# Minibinder variants against a Hymenobacter STAS/SEC14 domain-containing protein

The target is a STAS/SEC14 domain-containing protein from Hymenobacter, possibly just one domain of it.

Target sequence: MAVTYLLQSALLDVQLDEEHAWLYMAWKGPLAMAPVQAACAQVLGFIQQTGVRKVLNDNTLVTQSSWELARWVAENYLPRAAHLGIESVAWVQSADIFSRAYINTIEAAAGPLPQLALFEDVASAYEWLRLPTIPLPS

Starting binder sequence: SELVLLIEAFMRIPDAGSASYNARRYAKRFPLDEPSERRAVARLIERLRPGAAEPMREVFDEILERIRRA

Structure prediction before any mutation:
């Protein structure tokens, strides 16, 4: 099936995977707070429009992030995505070693939903995301 | 038990490092208060451990120790 883009930009590509009913999101380059916040608002709109319950969040091309951004994602974006029905997020980590260090902030600030799993590669994220969502204790 | 299902799910993941990292994180969320749940998890781990990659065996041993202490 041909790729269907919901957003295609220098910062972020968003594709609807109709076969698996999830969004594939590929972030690129350095991540700055204001542009990321604006892109996340668009993504929440796509979640509402498509009704998907899963996201594959690909950070392999991310070259820079920040502590403040990671905290904002965990405290603001993820709860809003969960409220709109997202159950699972497969997060493919950046090759940038400093960006990986921010994951503890995401874990500490995140609520029980969505279920967040971290991966070194897209293939592993894909295989996990295909599986039925398993409830976690609150 | 949802932990049984999660362990089985993470055993299917191609990258053993990713599988073990997530399994460790999620297993901590389960209090393992019920004896029947502890027995089911222990039986599953004993079945899976011989075929598991080293990072996952480490997670399995951590869970078994929690069960022993309970």
């Amino acid at each position: 099936m041909a790729v269907t883009y919901l957003l295609q930009s220098a910062l972020l590509d968003v594709q609807l995977d109709e076969e698996h009913a999830w969004l594939y999101m590929a972030w690129k380059g350095p991540l700055a707070m204001a542009p990321v916040q604006a892109a996340c608002a668009q993504v929440l709109g796509f979640i509402q429009q498509t009704g998907v319950r899963k996201v594959l969040n690909d950070n392999t091309l991310v070259t820079q992030s920040s502590w403040e951004l990671a905290r904002w994602v965990a405290e603001n974006y993820l709860p809003r995505a969960a409220h709109l029905g997202i159950e699972s997020v497969a997060w493919v980590q950046s090759a940038d070693i400093f960006s990986r260090a921010y994951i503890n902030t995401i874990e500490a600030a995140a609520g029980p939903l969505p279920q967040l799993a971290l991966f070194e590669d897209v293939a592993s994220a894909y295989e996990w995301l295909r599986l039925p969502t398993i409830p976690l204790p609150s | 038990s949802e932990l049984v299902l999660l362990i089985e799910a993470f055993m299917r993941i191609p990258d053993a490092g990713s599988a073990s990292y997530n399994a460790r994180r999620y297993a901590k969320r389960f209090p393992l208060d019920e004896p029947s749940e502890r027995r089911a998890v222990a039986r599953l781990i004993e079945r899976l451990r011989p075929g598991a990659a080293e990072p996952m065996r480490e997670v399995f041993d951590e869970i078994l120790e929690r069960i022993r202490r309970a």

All structures and effects on binding described here are computed predictions, not laboratory measurements.

## The loop between the binder's first two helices

The predicted effect of Asp15Arg on binding, judged against the starting design as the running best, is a reduction. The binder's Asp15 makes a backbone hydrogen bond to target Ser124 and lies near the like charge of target Asp121. Arginine might seem the better neighbour for a carboxylate, yet the variant has no reliably placed complex. Aspartate stays.

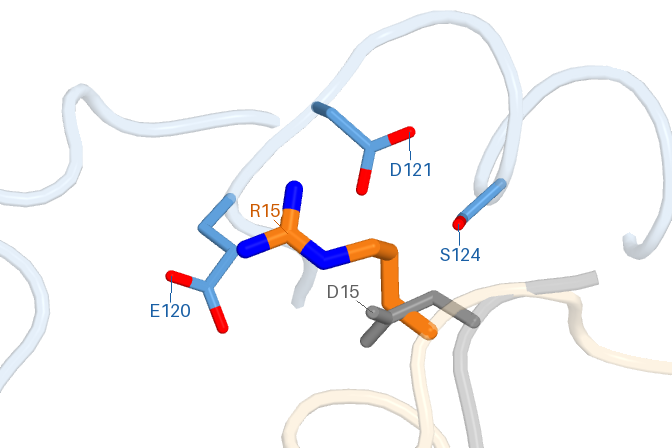
Asp15Arg, with the old side chain in gray, the new one in orange, and target Glu120, Asp121 and Ser124 in blue. The close-ups each come from a single predicted structure, whose polar contacts are dashed; the description keeps to bonds found in a majority of the models.

Next comes Asp15Asn, predicted to be looser than the running best. Asparagine keeps roughly the shape of aspartate without its charge, but again the binder's position is uncertain. Since neither reversing nor removing the charge helps, aspartate may support the loop's conformation in a way that outweighs any repulsion from target Asp121.

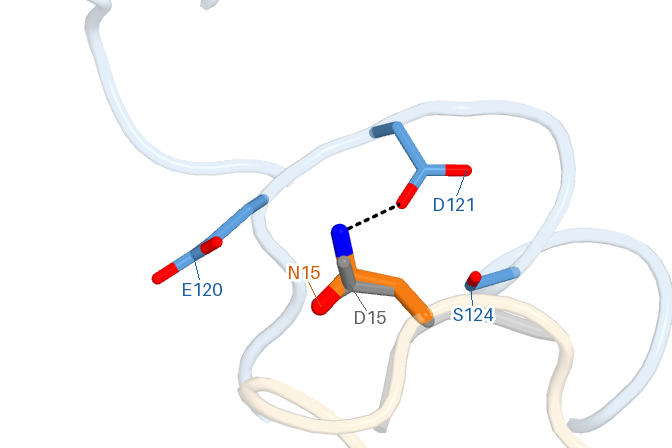
Asp15Asn beside target Glu120, Asp121 and Ser124.

With Ile13Asn, modelled binding comes out weaker than for the running best. In the same binder loop, Ile13 rests against target Phe119, Ser124, Glu127 and Trp128, whereas the asparagine variant finds no dependable placement. A small polar amide is probably a poor substitute for a branched hydrocarbon on this partly aromatic surface.

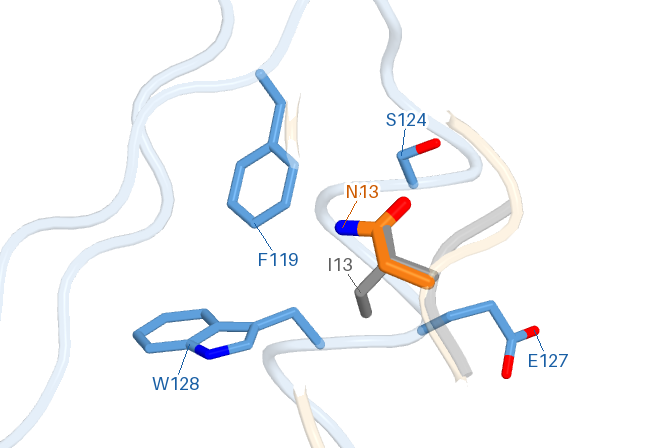
Ile13Asn laid onto the earlier design's pose, with target Phe119, Ser124, Glu127 and Trp128.

## The first helix and the target's C-terminal loop

Predicted affinity after Leu6Lys stands below that of the running best. Leu6, on the binder's first helix, makes a hydrophobic contact with target Ile134. Lysine leaves the binding geometry unresolved, plausibly because its charged tip is costly to shield from water beside a nonpolar partner. The starting design remains the running best.

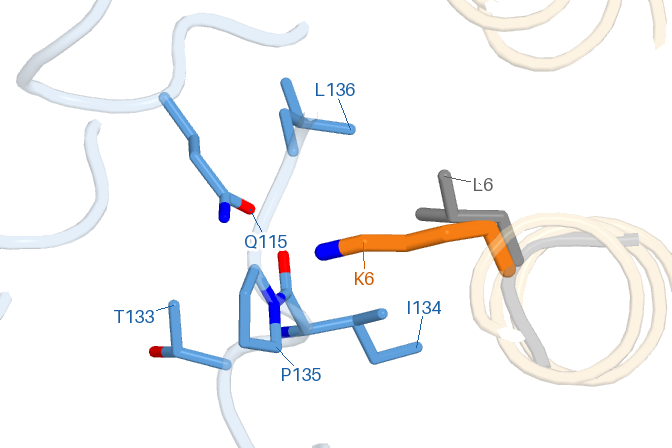
Leu6Lys laid onto the earlier design's pose, near target Ile134, Pro135 and Leu136.

The computed outcome of Ala9Gln for engagement of the target is a large improvement. Ala9, about a turn further along the binder helix, only grazes target Leu131 and Ile134. Glutamine lies against both and forms a hydrogen bond to the backbone of target Pro132. Its methylene groups appear to cover the nonpolar side chains while its amide reaches the main chain between them. This design becomes the running best.

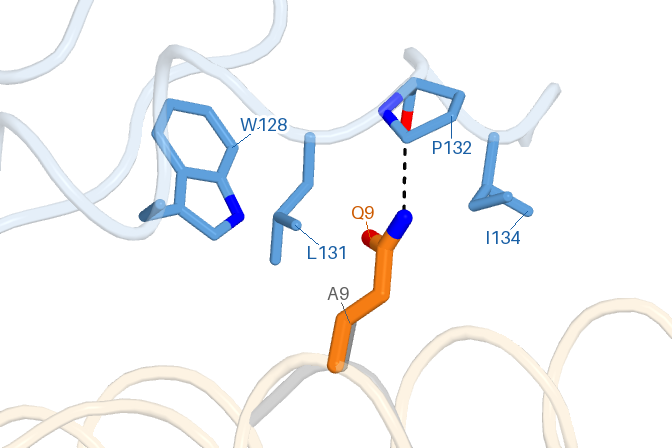
Ala9Gln among target Trp128, Leu131, Pro132 and Ile134.

Due to Gln9Arg, the predicted interaction is severely undermined relative to the new running best. Glutamine's packing and its bond to target Pro132 give way to a complex too uncertain to interpret. Arginine can also donate hydrogen bonds, but its extra length and bulky, charged end probably fit poorly beside target Leu131 and Ile134.

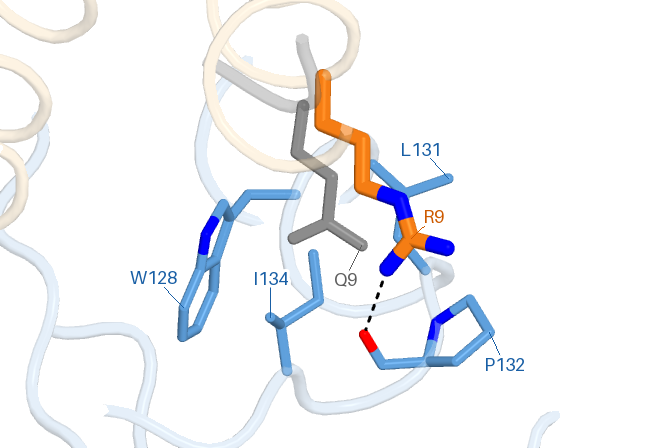
Gln9Arg with target Trp128, Leu131, Pro132 and Ile134.

The expected effect of Leu6Glu on binding, judged against the running best, is a large reduction. A carboxylate replaces the hydrocarbon that meets target Ile134, and no trustworthy arrangement emerges. Both charges now fare badly at binder position 6, which suggests a need for nonpolar surface there.

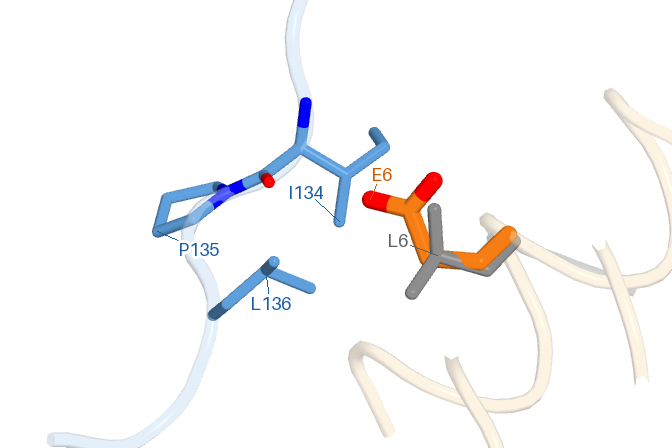
Leu6Glu laid onto the earlier design's pose, beside target Ile134, Pro135 and Leu136.

## The second helix and the target's strand

Turning to Asn22Ser, the prediction is much looser binding than for the running best. Asn22, on the binder's second helix, sits against target Ala117 and Leu118 and hydrogen bonds to the latter's backbone. With serine, the binder cannot be placed with confidence. Its hydroxyl can form hydrogen bonds, but the shorter side chain may not reach the strand.

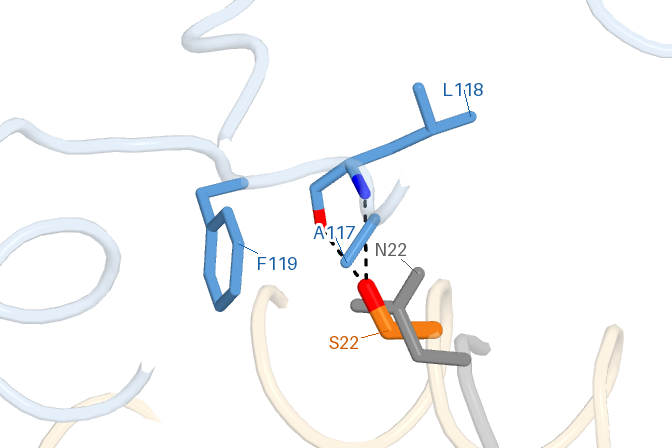
Asn22Ser facing target Ala117, Leu118 and Phe119.

With Asn22Ala, computed binding comes out far weaker than for the running best. Alanine suits a helix but has no side-chain group to bond with the backbone of target Leu118, and this complex is also poorly defined. Taken with serine, it suggests that the position needs both reach and polarity. The binder keeps Asn22.

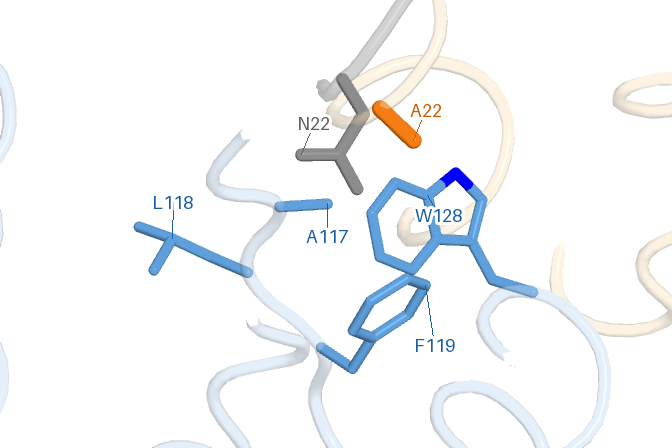
Asn22Ala with target Ala117, Leu118, Phe119 and Trp128.

## In and around the nonpolar contacts

Modelled affinity after Gln9Ser stands far below that of the running best. Serine keeps binder position 9 polar, but no convincing bound arrangement results. It is probably too short to lie along target Leu131 and Ile134 and reach the Pro132 backbone as glutamine does.

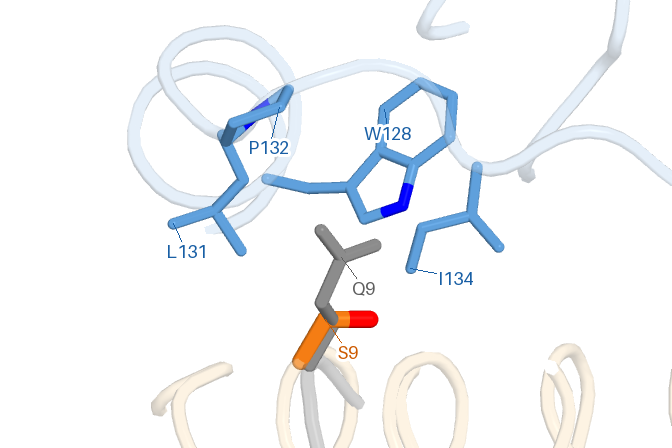
Gln9Ser near target Trp128, Leu131, Pro132 and Ile134.

The predicted outcome of Ile13Trp for engagement of the target is a large loss against the running best. Isoleucine nestles among target Phe119, Ser124, Glu127 and Trp128, while the tryptophan variant has no settled position. The large indole may not fit this space, so being hydrophobic seems insufficient here.

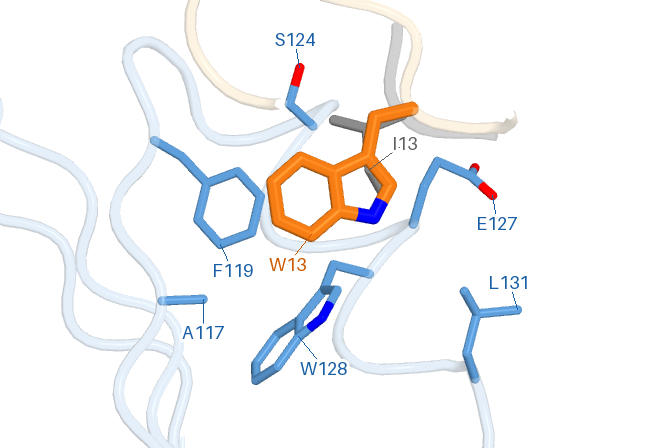
Ile13Trp among target Phe119, Ser124, Glu127, Trp128 and Leu131.

Due to Phe30Val, the modelled interaction is greatly weakened relative to the running best. Phe30, in the loop after the binder's second helix, covers target Leu136 and Pro137; valine merely brushes Leu136. Binder Tyr26 gains packing against target Leu116, and binder Pro31 against target Pro137, but these additions apparently cannot replace the broad face of the ring.

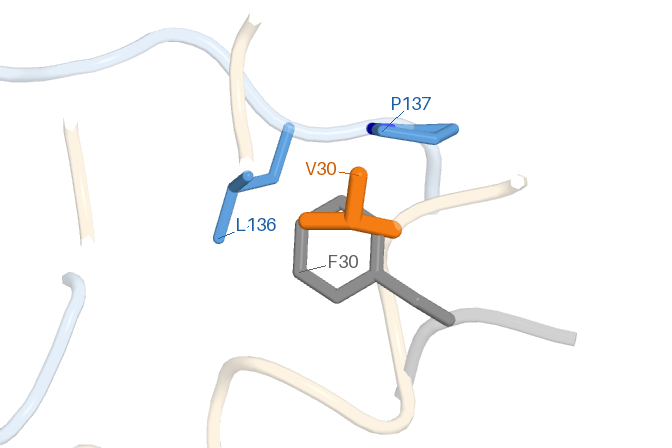
Phe30Val beside target Leu136 and Pro137.

The computed effect of Ala23Leu on binding, judged against the running best, is an improvement. Neither residue at this position on the binder's second helix keeps a steady contact with the target, so the contacts do not explain the gain. Leucine might improve packing within the binder, though that is conjecture. Leu23 is carried forward with Gln9 in the new running best.

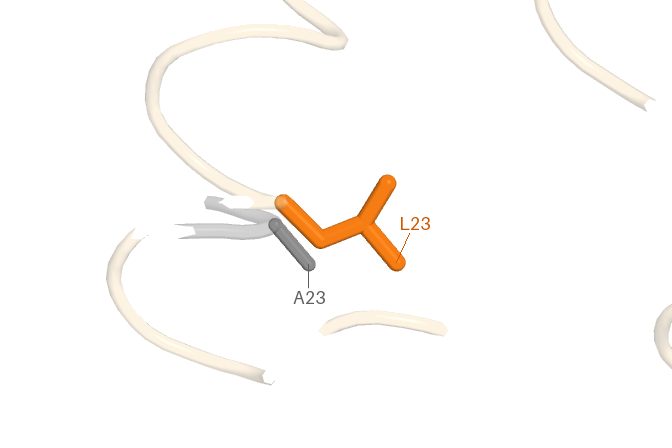
Ala23Leu, with no target residue close enough to be drawn.

For Ile13Phe, the forecast is much looser binding than for the running best. Phenylalanine still meets target Glu127 and Trp128 and adds Leu131, but leaves Phe119 and Ser124. Its neighbours change too: binder Pro14 loses target Ser124 and Glu127, and binder Asp15 loses its backbone hydrogen bond to Ser124. The ring seems to displace the loop, consistent with the size limit that tryptophan suggests.

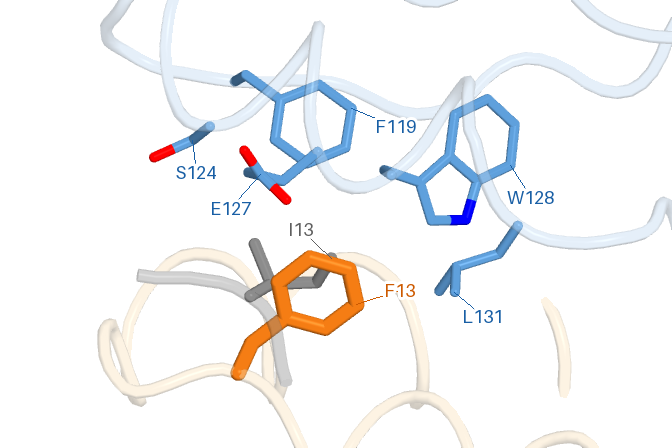
Ile13Phe with target Phe119, Ser124, Glu127, Trp128 and Leu131.

## The first helix against target Ile134 and Trp128

With Leu6Ile, predicted binding comes out stronger than for the running best. Both isomers contact target Ile134. Binder Asn22 picks up packing against target Leu118, although the starting design has that contact too, so the contacts explain little. Branching nearer the backbone may give a snugger fit while preserving size and nonpolar character. Ile6 joins Gln9 and Leu23 in the running best.

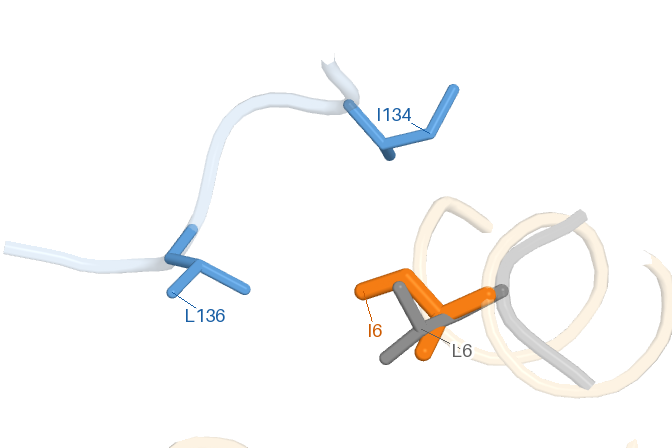
Leu6Ile next to target Ile134 and Leu136.

Expected affinity after Phe10Met stands about level with that of the running best. Methionine leans on target Trp128 just as phenylalanine does, and binder Arg29 gains packing against target Pro137. A flexible nonpolar chain can apparently stand in for the ring here. With no clear advantage to the mutation, the binder keeps Phe10.

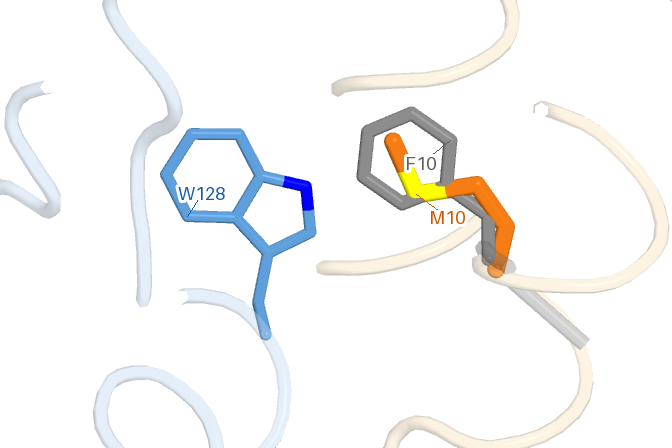
Phe10Met beside target Trp128.

The modelled outcome of Ile6Phe for engagement of the target is a large loss against the running best. The ring retains target Ile134 and reaches Leu136, but binder Arg29 loses its hydrogen bond to the backbone of target Pro137. The extra bulk may shift the target's loop, so a residue that touches more of the target can still harm the interface.

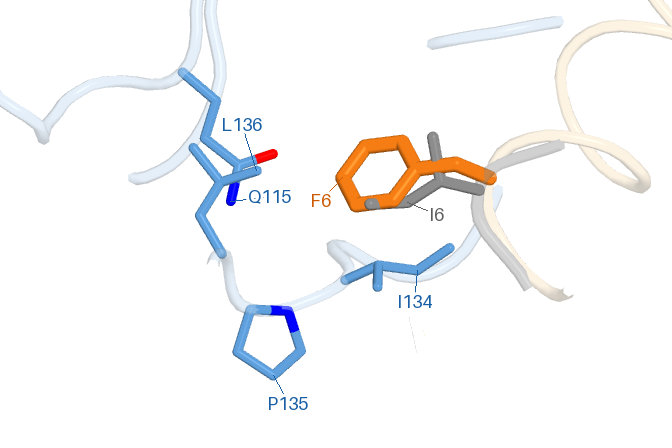
Ile6Phe with target Gln115, Ile134, Pro135 and Leu136.

Due to Gln9Gly, the computed interaction is badly undermined relative to the running best. Glycine gives up the bond to target Pro132 and the packing on Ile134, and scarcely reaches Leu131. Binder Leu3 now meets target Pro135, and binder Phe10 meets target Leu131 and Ile134. Meanwhile binder Glu2 and Leu5 lose target Ile134, and binder Ile13 loses target Glu127. The interface appears to rearrange around the gap, and glycine may also destabilize the helix.

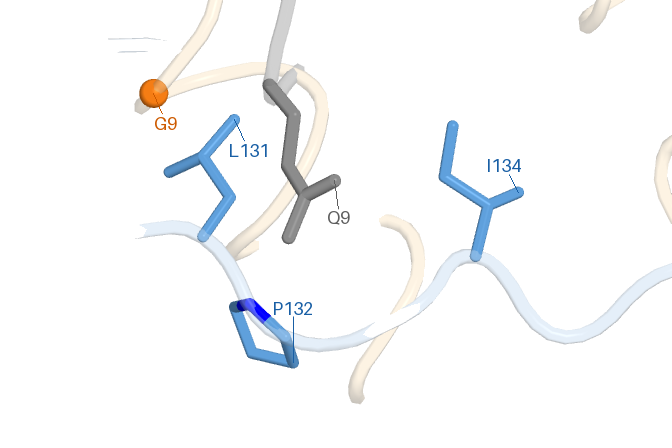
Gln9Gly near target Leu131, Pro132 and Ile134.

## The whole interface

The best design overall is Leu6Ile + Ala9Gln + Ala23Leu, predicted to bind far better than the start and modelled with a confident interface.

Final binder sequence: SELVLIIEQFMRIPDAGSASYNLRRYAKRFPLDEPSERRAVARLIERLRPGAAEPMREVFDEILERIRRA

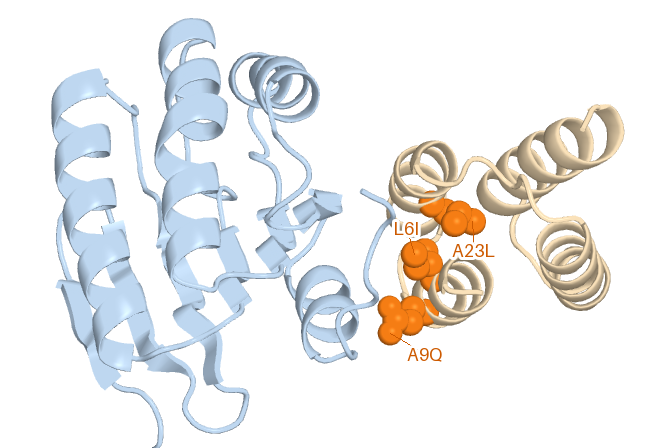
The final complex, with the target in pale blue, the binder in pale orange, and the side chains from Leu6Ile + Ala9Gln + Ala23Leu as orange spheres.

The predictions favor a binder that combines closely fitted nonpolar side chains with hydrogen bonds to the target's backbone. Along the target's C-terminal loop, that means glutamine at binder position 9, a medium aliphatic residue at 6, preferably isoleucine, and the broad ring of phenylalanine at 30. Around target Trp128, they favor isoleucine at binder position 13 and accept phenylalanine or methionine at 10. They also prefer aspartate at 15, despite the nearby like charge, and leucine at 23, despite its lack of steady target contact.

Along the target's strand, the predictions favor asparagine at binder position 22. Nearby, binder Ser18 bonds to the backbone of target Glu120, binder Arg25 and Tyr26 bond to that of target Leu116, and target Glu107 forms a salt bridge with binder Arg25 and a hydrogen bond with binder Tyr21. No mutation tests these neighbours, so their individual importance is unknown.

The changes to avoid in the binder, according to the predictions, are charge or aromatic bulk at 6, arginine or very short residues at 9, asparagine or large rings at 13, arginine or asparagine at 15, and smaller side chains at 22 and 30.